The target was a protein from Actinomycetes that contains a regulator of ribonuclease activity B domain. The site combined a helix, a set of strands carrying both aromatic and acidic side chains, and the loops nearby.

Target sequence: MGLFKRRPPAPVTGHAGDDATLAQLVRLRVDLTRPRLWEHFLYCADAAGQRFLEARARHAGWDVAAVASGHGIVASRADLPVDASTVPEARTFFESLAAHVDGGEYDGWGAEGD

The binder was a 125-residue nanobody, numbered here sequentially rather than by an antibody scheme.

Starting sequence: QVQLVESGGGSVQAGGSLRLSCAASGYTRSIKIVGWFRQAPGKEREGVAALLVRVGRTYYADSVKGRFTVSLDNAKNTVYLQMNSLKPEDTALYYCAAALLHLRDVLLPDYYDYWGQGTQVTVSA

The two are predicted to dock like this:
């Protein structure tokens, strides 16, 4: 009985926000070794910036939807595990995209639980 | 630190309307999601509605779709739950909750970090 309640330690990336999100998922017993839907949130100042973010995220293999208010995108995929390898790679990519547009901001990510 | 205060609960006859308010204070810029939850006596707390604050996306439990609407007044740091066409089964203690992290399962209470004290809604037949 005790072993069925033990959680593995959360992955650590060195980024405080990402590490908090990973720790929450592990606390809630999400199996991070399995591929799952995760979403990344980016904002920008105008429609031109939004079109740039959409095109570049799609080219890199992300599914993209517009935010419902203001300008920005929600980029998602479901074919990767969400862990200490994939999370820093995605952060680097989305921070770079945000830096190319006026008002660009990468606001982190969330993942589907089990 | 985030503080949430609900208001607007009360008693109403079936078919009536109420608007609940959730006033947020403290580190409100860190809030990613505001959720509304309810708990009737003898039942588990259940998700009713949620708003992704920056994204503007909303989510609703099937039992309230078309009747309830969540909205935000940024200037007042206040989220509203407009409840129309109320039914006796909507009777519950209603809570607002805030999540500081993004998540996909927005109607699950376990993902929320801060909670209000609750406001009672009573719908009579």
């Amino acid at each position: 009985m005790g072993l069925f309640k033990r959680r593995p330690p959360a992955p650590v990336t060195g980024h405080a926000g990402d590490d908090a999100t990973l720790a929450q998922l592990v606390r809630l017993r999400v199996d991070l070794t399995r591929p799952r839907l995760w979403e990344h949130f980016l904002y920008c100042a105008d429609a031109a910036g939004q079109r740039f973010l959409e095109a570049r995220a799609r080219h890199a293999g992300w599914d993209v939807a517009a935010v419902a208010s203001g300008h920005g995108i929600v980029a998602s995929r479901a074919d990767l595990p969400v862990d200490a390898s994939t999370v820093p790679e995605a952060r680097t990519f989305f921070e770079s995209l945000a830096a190319h547009v006026d008002g660009g901001e990468y606001d982190g990510w969330g993942a589907e639980g089990d | 630190q985030v503080q949430l205060v609900e208001s607007g609960g009360g008693s109403v006859q079936a078919g009536g309307s109420l608007r609940l308010s959730c006033a947020a204070s403290g580190y409100t810029r860190s809030i990613k999601i505001v959720g509304w939850f309810r708990q009737a006596p003898g039942k588990e707390r259940e998700g009713v509605a949620a708003l992704l604050v920056r994204v503007g996306r909303t989510y609703y439990a099937d039992s309230v779709k078309g009747r309830f609407t969540v909205s935000l007044d940024n200037a007042k740091n206040t989220v509203y739950l407009q409840m129309n066409s109320l039914k006796p089964e909507d009777t519950a203690l209603y809570y607002c909750a805030a999540a500081l992290l993004h998540l996909r399962d927005v109607l699950l209470p376990d993902y929320y970090d801060y909670w209000g004290q609750g406001t009672q809604v009573t719908v009579s037949a």

At the start, the nanobody's CDR2 lay against the target's F41 and Y43 and paired with its E39 and E105, while CDR1 reached target D107. CDR3 stretched from the strands to the helix bearing target Q24 and L28. Each candidate was built on the best design so far, called the template, and compared with it. All structures and binding effects here are predictions, not experimental findings.

## Candidate 1: H102P

H102P, in CDR3, underperformed badly in silico. The histidine had packed against target F41 and W109 and hydrogen-bonded to D107. Proline kept the packing but traded the bonding to D107 for a backbone bond to target G110. Its rigid ring may have suited this stretch of loop poorly.

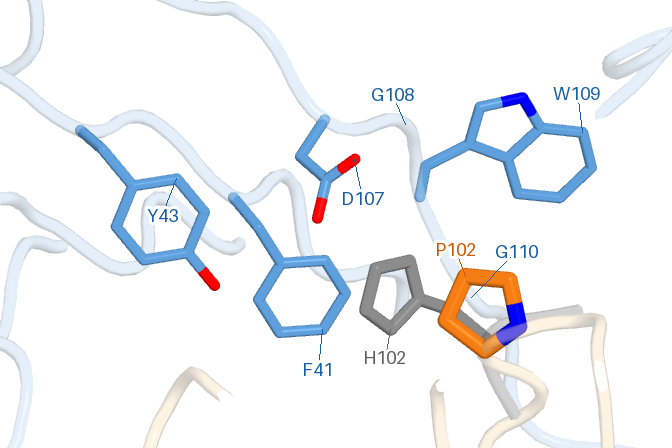
H102P near target F41, D107, W109 and G110, with the old side chain in gray, the new one in orange and target residues in blue. Dashes in these pictures mark polar contacts in a single prediction; a bond that most other predictions lack is treated as absent in the text.

## Candidate 2: D110S

With D110S in CDR3, the nanobody was expected to be a weaker binder. Aspartate had only grazed the target helix at R27 and L28, and serine was just as loosely engaged with Q24 and L28. These faint contacts offered no clear explanation.

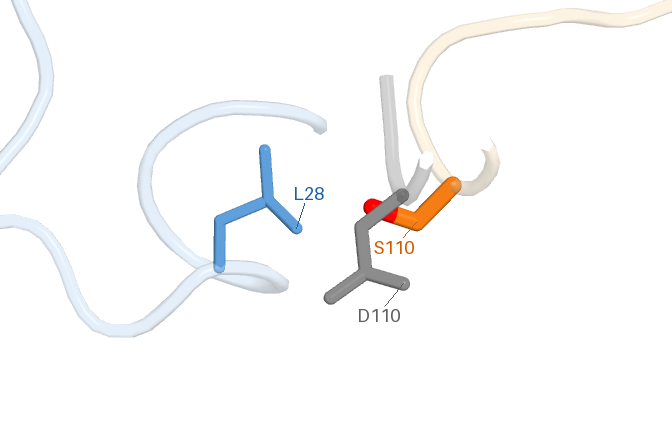
D110S beside target L28.

## Candidate 3: R54Y+L103H

R54Y+L103H underperformed the template in silico. In CDR2, tyrosine preserved R54's packing against target Y43 but, being uncharged, lost its salt bridge to E105. In CDR3, histidine at 103 made little contact, like the leucine before it. The lost bridge was a plausible cause, though the substitutions could not be separated.

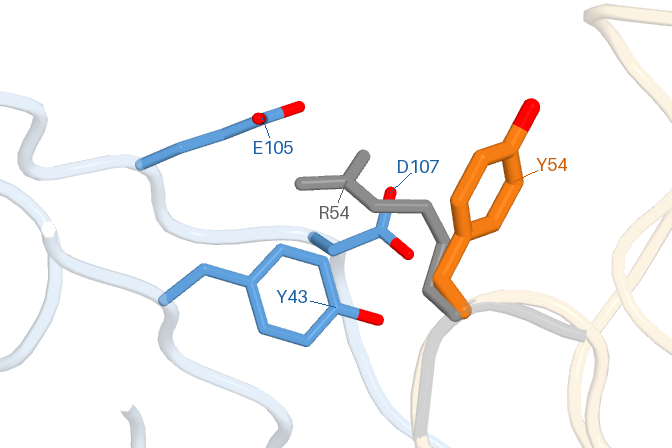
R54Y with target Y43, E105 and D107.

## Candidate 4: V55A+D105P

V55A+D105P was expected to be a stronger binder and became the template. In CDR2, alanine retained valine's packing against target F41 and V67 and its backbone bonds to A68 and S69, while packing against Y43 gave way to a hydrogen bond from the binder's backbone.

In CDR3, proline lost the aspartate's bond to target G113, but the binder's R104 took up a backbone bond there. Binder H102 lost its hydrogen bonding to target D107, which therefore seemed dispensable. Either substitution, or both, could have produced the gain.

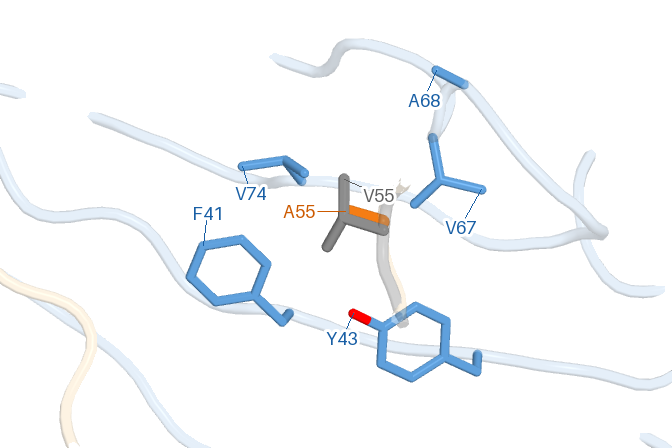
V55A among target F41, Y43, V67 and A68.

## Candidate 5: R54Y

On its own, R54Y was expected to be a far weaker binder. The template's arginine had packed against target Y43 and formed salt bridges with E105 and D107, whereas the tyrosine version could not be placed on the target with confidence. A neutral ring was probably a poor partner for this acidic patch.

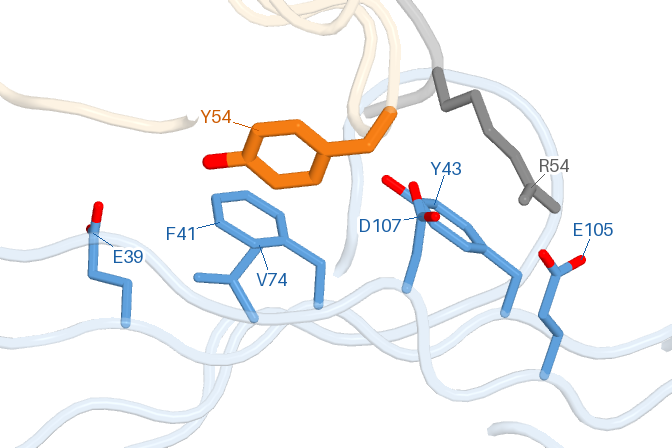
R54Y laid onto the template's pose, near target Y43, E105 and D107.

## Candidate 6: R54Y+R57K

R54Y+R57K also underperformed by a wide margin in silico. In the template, CDR2's R57 had paired with target E39 and rested against V74. Lysine preserved that charge, but again no reliable binding geometry emerged. Since R54Y alone had the same effect, little could be learned about the lysine.

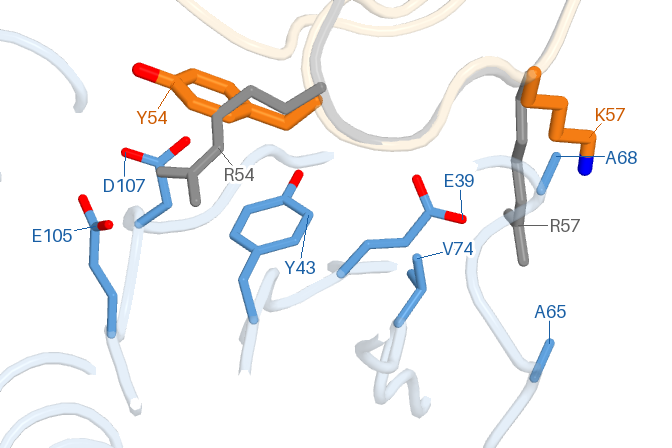
R54Y+R57K laid onto the template's pose, near target E39, Y43, V74 and E105.

## Candidate 7: R57A

R57A outperformed the template in silico and replaced it. Alanine gave up the salt bridge to target E39 and the packing against V74, and merely brushed A68. The contacts did not account for the gain. Perhaps the bridge had not repaid the cost of immobilizing a long side chain and stripping away its water.

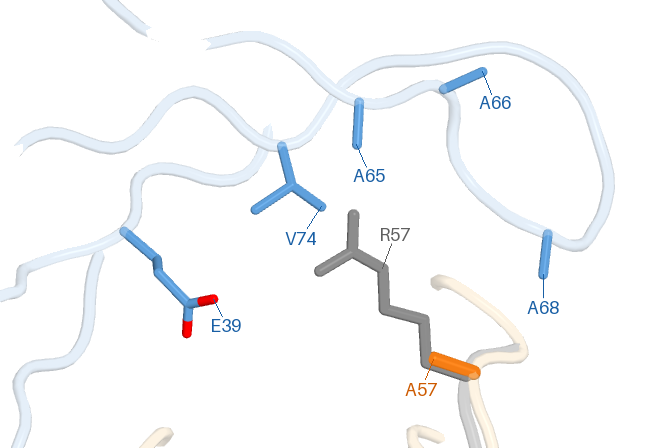
R57A near target E39, A68 and V74.

## Candidate 8: R54H

A much weaker binder was expected from R54H. Histidine, shorter than arginine and mostly neutral, lost the salt bridge to target E105, and the nanobody shifted. The new ring touched target F41, Y43 and D107, but binder L52 and A55 came off F41, and binder K32 lost its bridge to D107. This suggested that R54 helped hold the surrounding contacts in place.

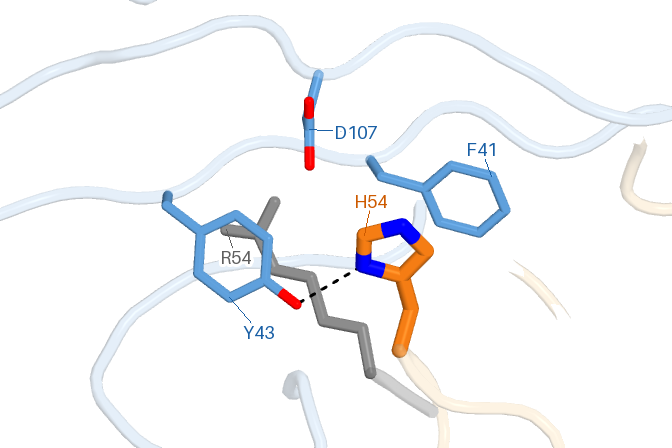
R54H with target F41, Y43 and D107, the template laid onto the candidate's pose.

## Candidate 9: A55G

A55G underperformed in silico. Glycine kept the backbone bonds to target A68 and S69 but had no side chain to pack against F41 and V67. Alanine's methyl group probably filled a useful hydrophobic space, and glycine may also have loosened CDR2.

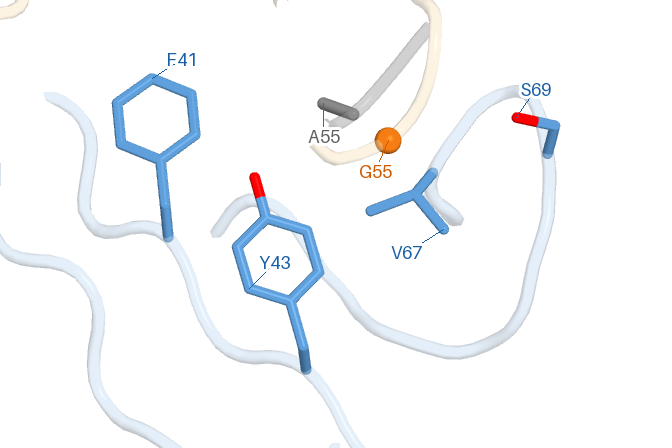
A55G among target F41, Y43, V67 and S69.

## Candidate 10: R54K

The R54K candidate was expected to be a weaker binder. Lysine reproduced both the packing against target Y43 and the salt bridge to E105, so the contacts left the drop unexplained. Charge alone seemed insufficient, and arginine's longer reach and flat guanidinium group may have fitted better.

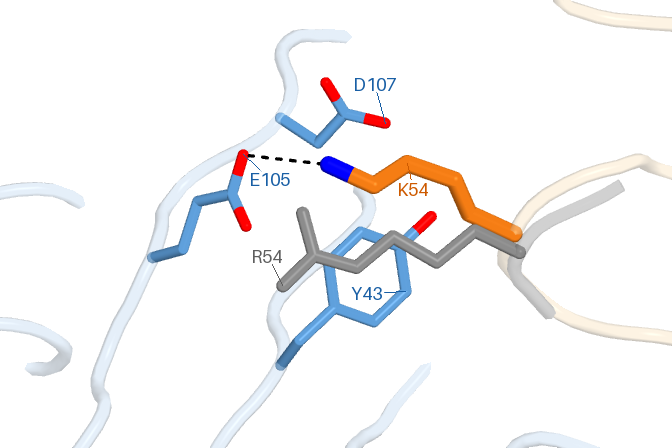
R54K with target Y43, E105 and D107.

## Candidate 11: L52T+A55F

In silico, L52T+A55F heavily underperformed the template. Both CDR2 positions had packed against target F41, and neither did afterward. The smaller, more polar threonine made no lasting contact, while the bulky phenylalanine settled against target A66, V67 and V74 and lost the backbone bond to S69. Uncovering F41 was a likely cost, though neither substitution was tested alone.

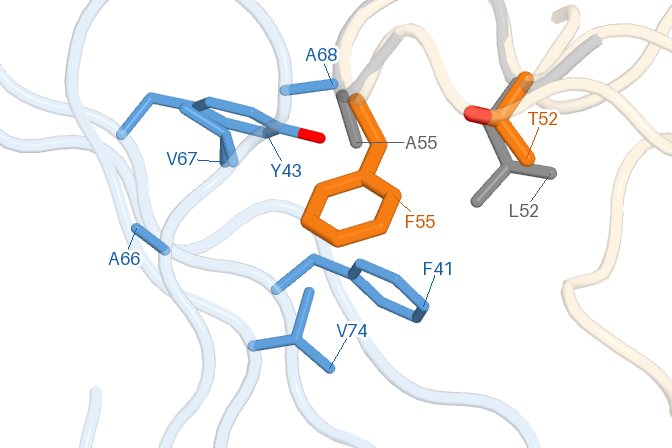
L52T+A55F near target F41, A66, V67 and V74.

## Candidate 12: Y111V

Y111V, in CDR3, was expected to be a far weaker binder. Tyrosine had leaned on L28 of the target helix, while valine held no consistent contact. It was presumably too short to cover that leucine, and new packing by the binder's H102 and L103 did not compensate.

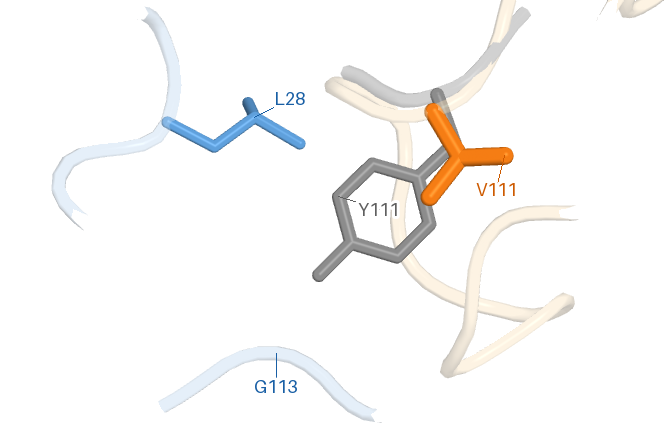
Y111V near target L28 and G113.

## Candidate 13: R54H+Y111W

R54H+Y111W underperformed severely in silico. It replaced the arginine at target Y43 and E105 and enlarged the ring at target L28, and its position on the target could not be predicted reliably. R54H had already been very costly alone, so tryptophan's own effect remained unknown.

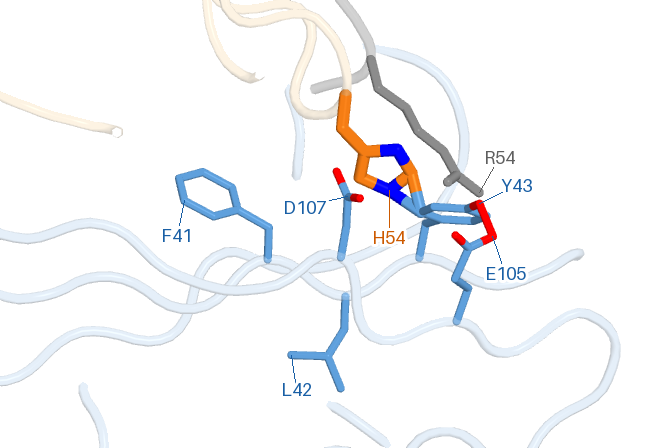
R54H near target F41, Y43, E105 and D107.

## Candidate 14: Y111F

Y111F was expected to be a weaker binder than the template. Phenylalanine still packed against target L28, and the drop was smaller than with valine, consistent with a role for the aromatic ring. Tyrosine's hydroxyl apparently mattered too, although no specific contact showed why.

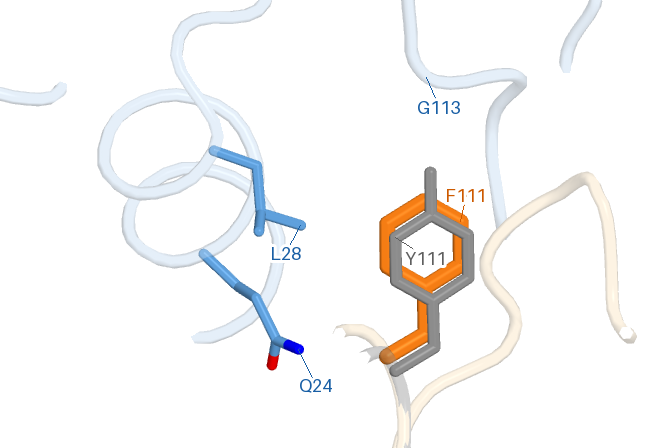
Y111F with target Q24, L28 and G113.

## Candidate 15: L103N+D110E

L103N+D110E outperformed the template in silico and was carried forward. Leucine at 103 had simply packed against target L25. Asparagine kept that contact and, with an amide that can both donate and accept, hydrogen-bonded to target Q24 and the backbone of T21 and A111, linking the helix to a strand.

At binder position 110, the longer glutamate reached target L28, where aspartate had made no stable contact. Binder Y111 also gained a backbone bond to target Q24. Both substitutions looked helpful, but their shares of the gain were unknown.

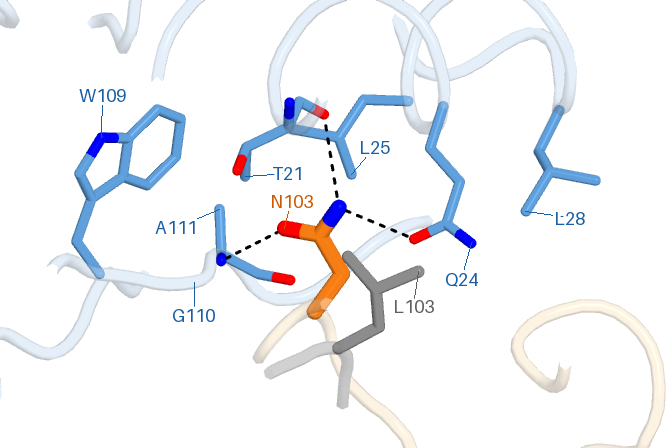
L103N among target T21, Q24, L25 and A111.

## Candidate 16: L101I

L101I, in CDR3, underperformed in silico. Leucine had packed against A20, T21 and Q24 on the target helix, and isoleucine lost A20. Branching closer to the backbone probably made it a poorer fit for this surface.

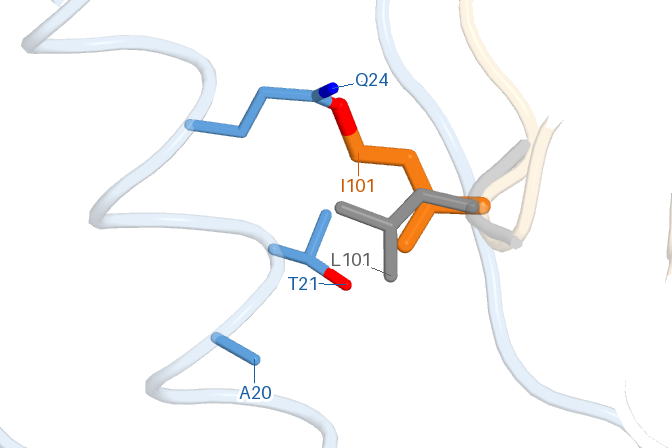
L101I beside target A20, T21 and Q24.

## What this target wants from a binder

The best design was candidate 15, carrying V55A+R57A+L103N+D105P+D110E. It had a confidently modelled interface and was expected to be a far stronger binder than the starting nanobody.

Final sequence: QVQLVESGGGSVQAGGSLRLSCAASGYTRSIKIVGWFRQAPGKEREGVAALLVRAGATYYADSVKGRFTVSLDNAKNTVYLQMNSLKPEDTALYYCAAALLHNRPVLLPEYYDYWGQGTQVTVSA

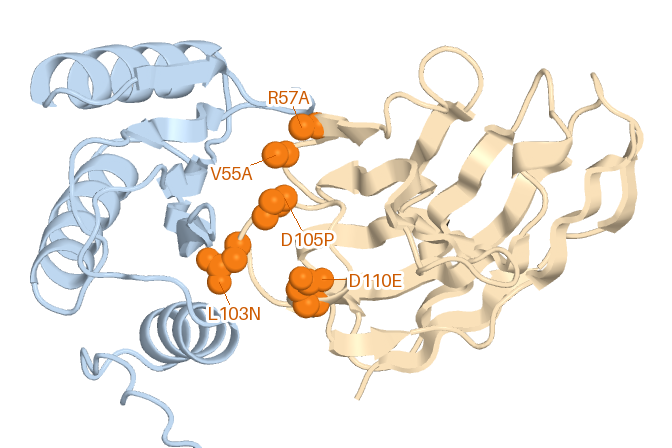
The final complex, with the target in pale blue, the binder in pale orange and side chains that differ from the start as orange spheres.

On the target's strands, the predictions favored arginine at binder position 54, against Y43 and E105. They also favored hydrophobic cover for target F41, supplied by binder L52 and a small A55 whose backbone bonded to target A68 and S69. Binder H102 packed on target F41 and W109, while binder K32 and R104, neither of them varied, paired with target D107 and E39. At binder position 57, alanine was preferred to arginine despite the lost salt bridge.

Along the target's helix, the predictions favored leucine at binder position 101 and tyrosine at 111, together with the pairing of a hydrogen-bonding asparagine at 103 and a glutamate at 110 long enough to reach target L28.

They argued against tyrosine, histidine or even lysine at binder position 54, glycine at 55, proline at 102, serine at 110, and the combination of threonine at 52 with phenylalanine at 55. Even close relatives, isoleucine at 101 and phenylalanine at 111, were predicted to weaken binding.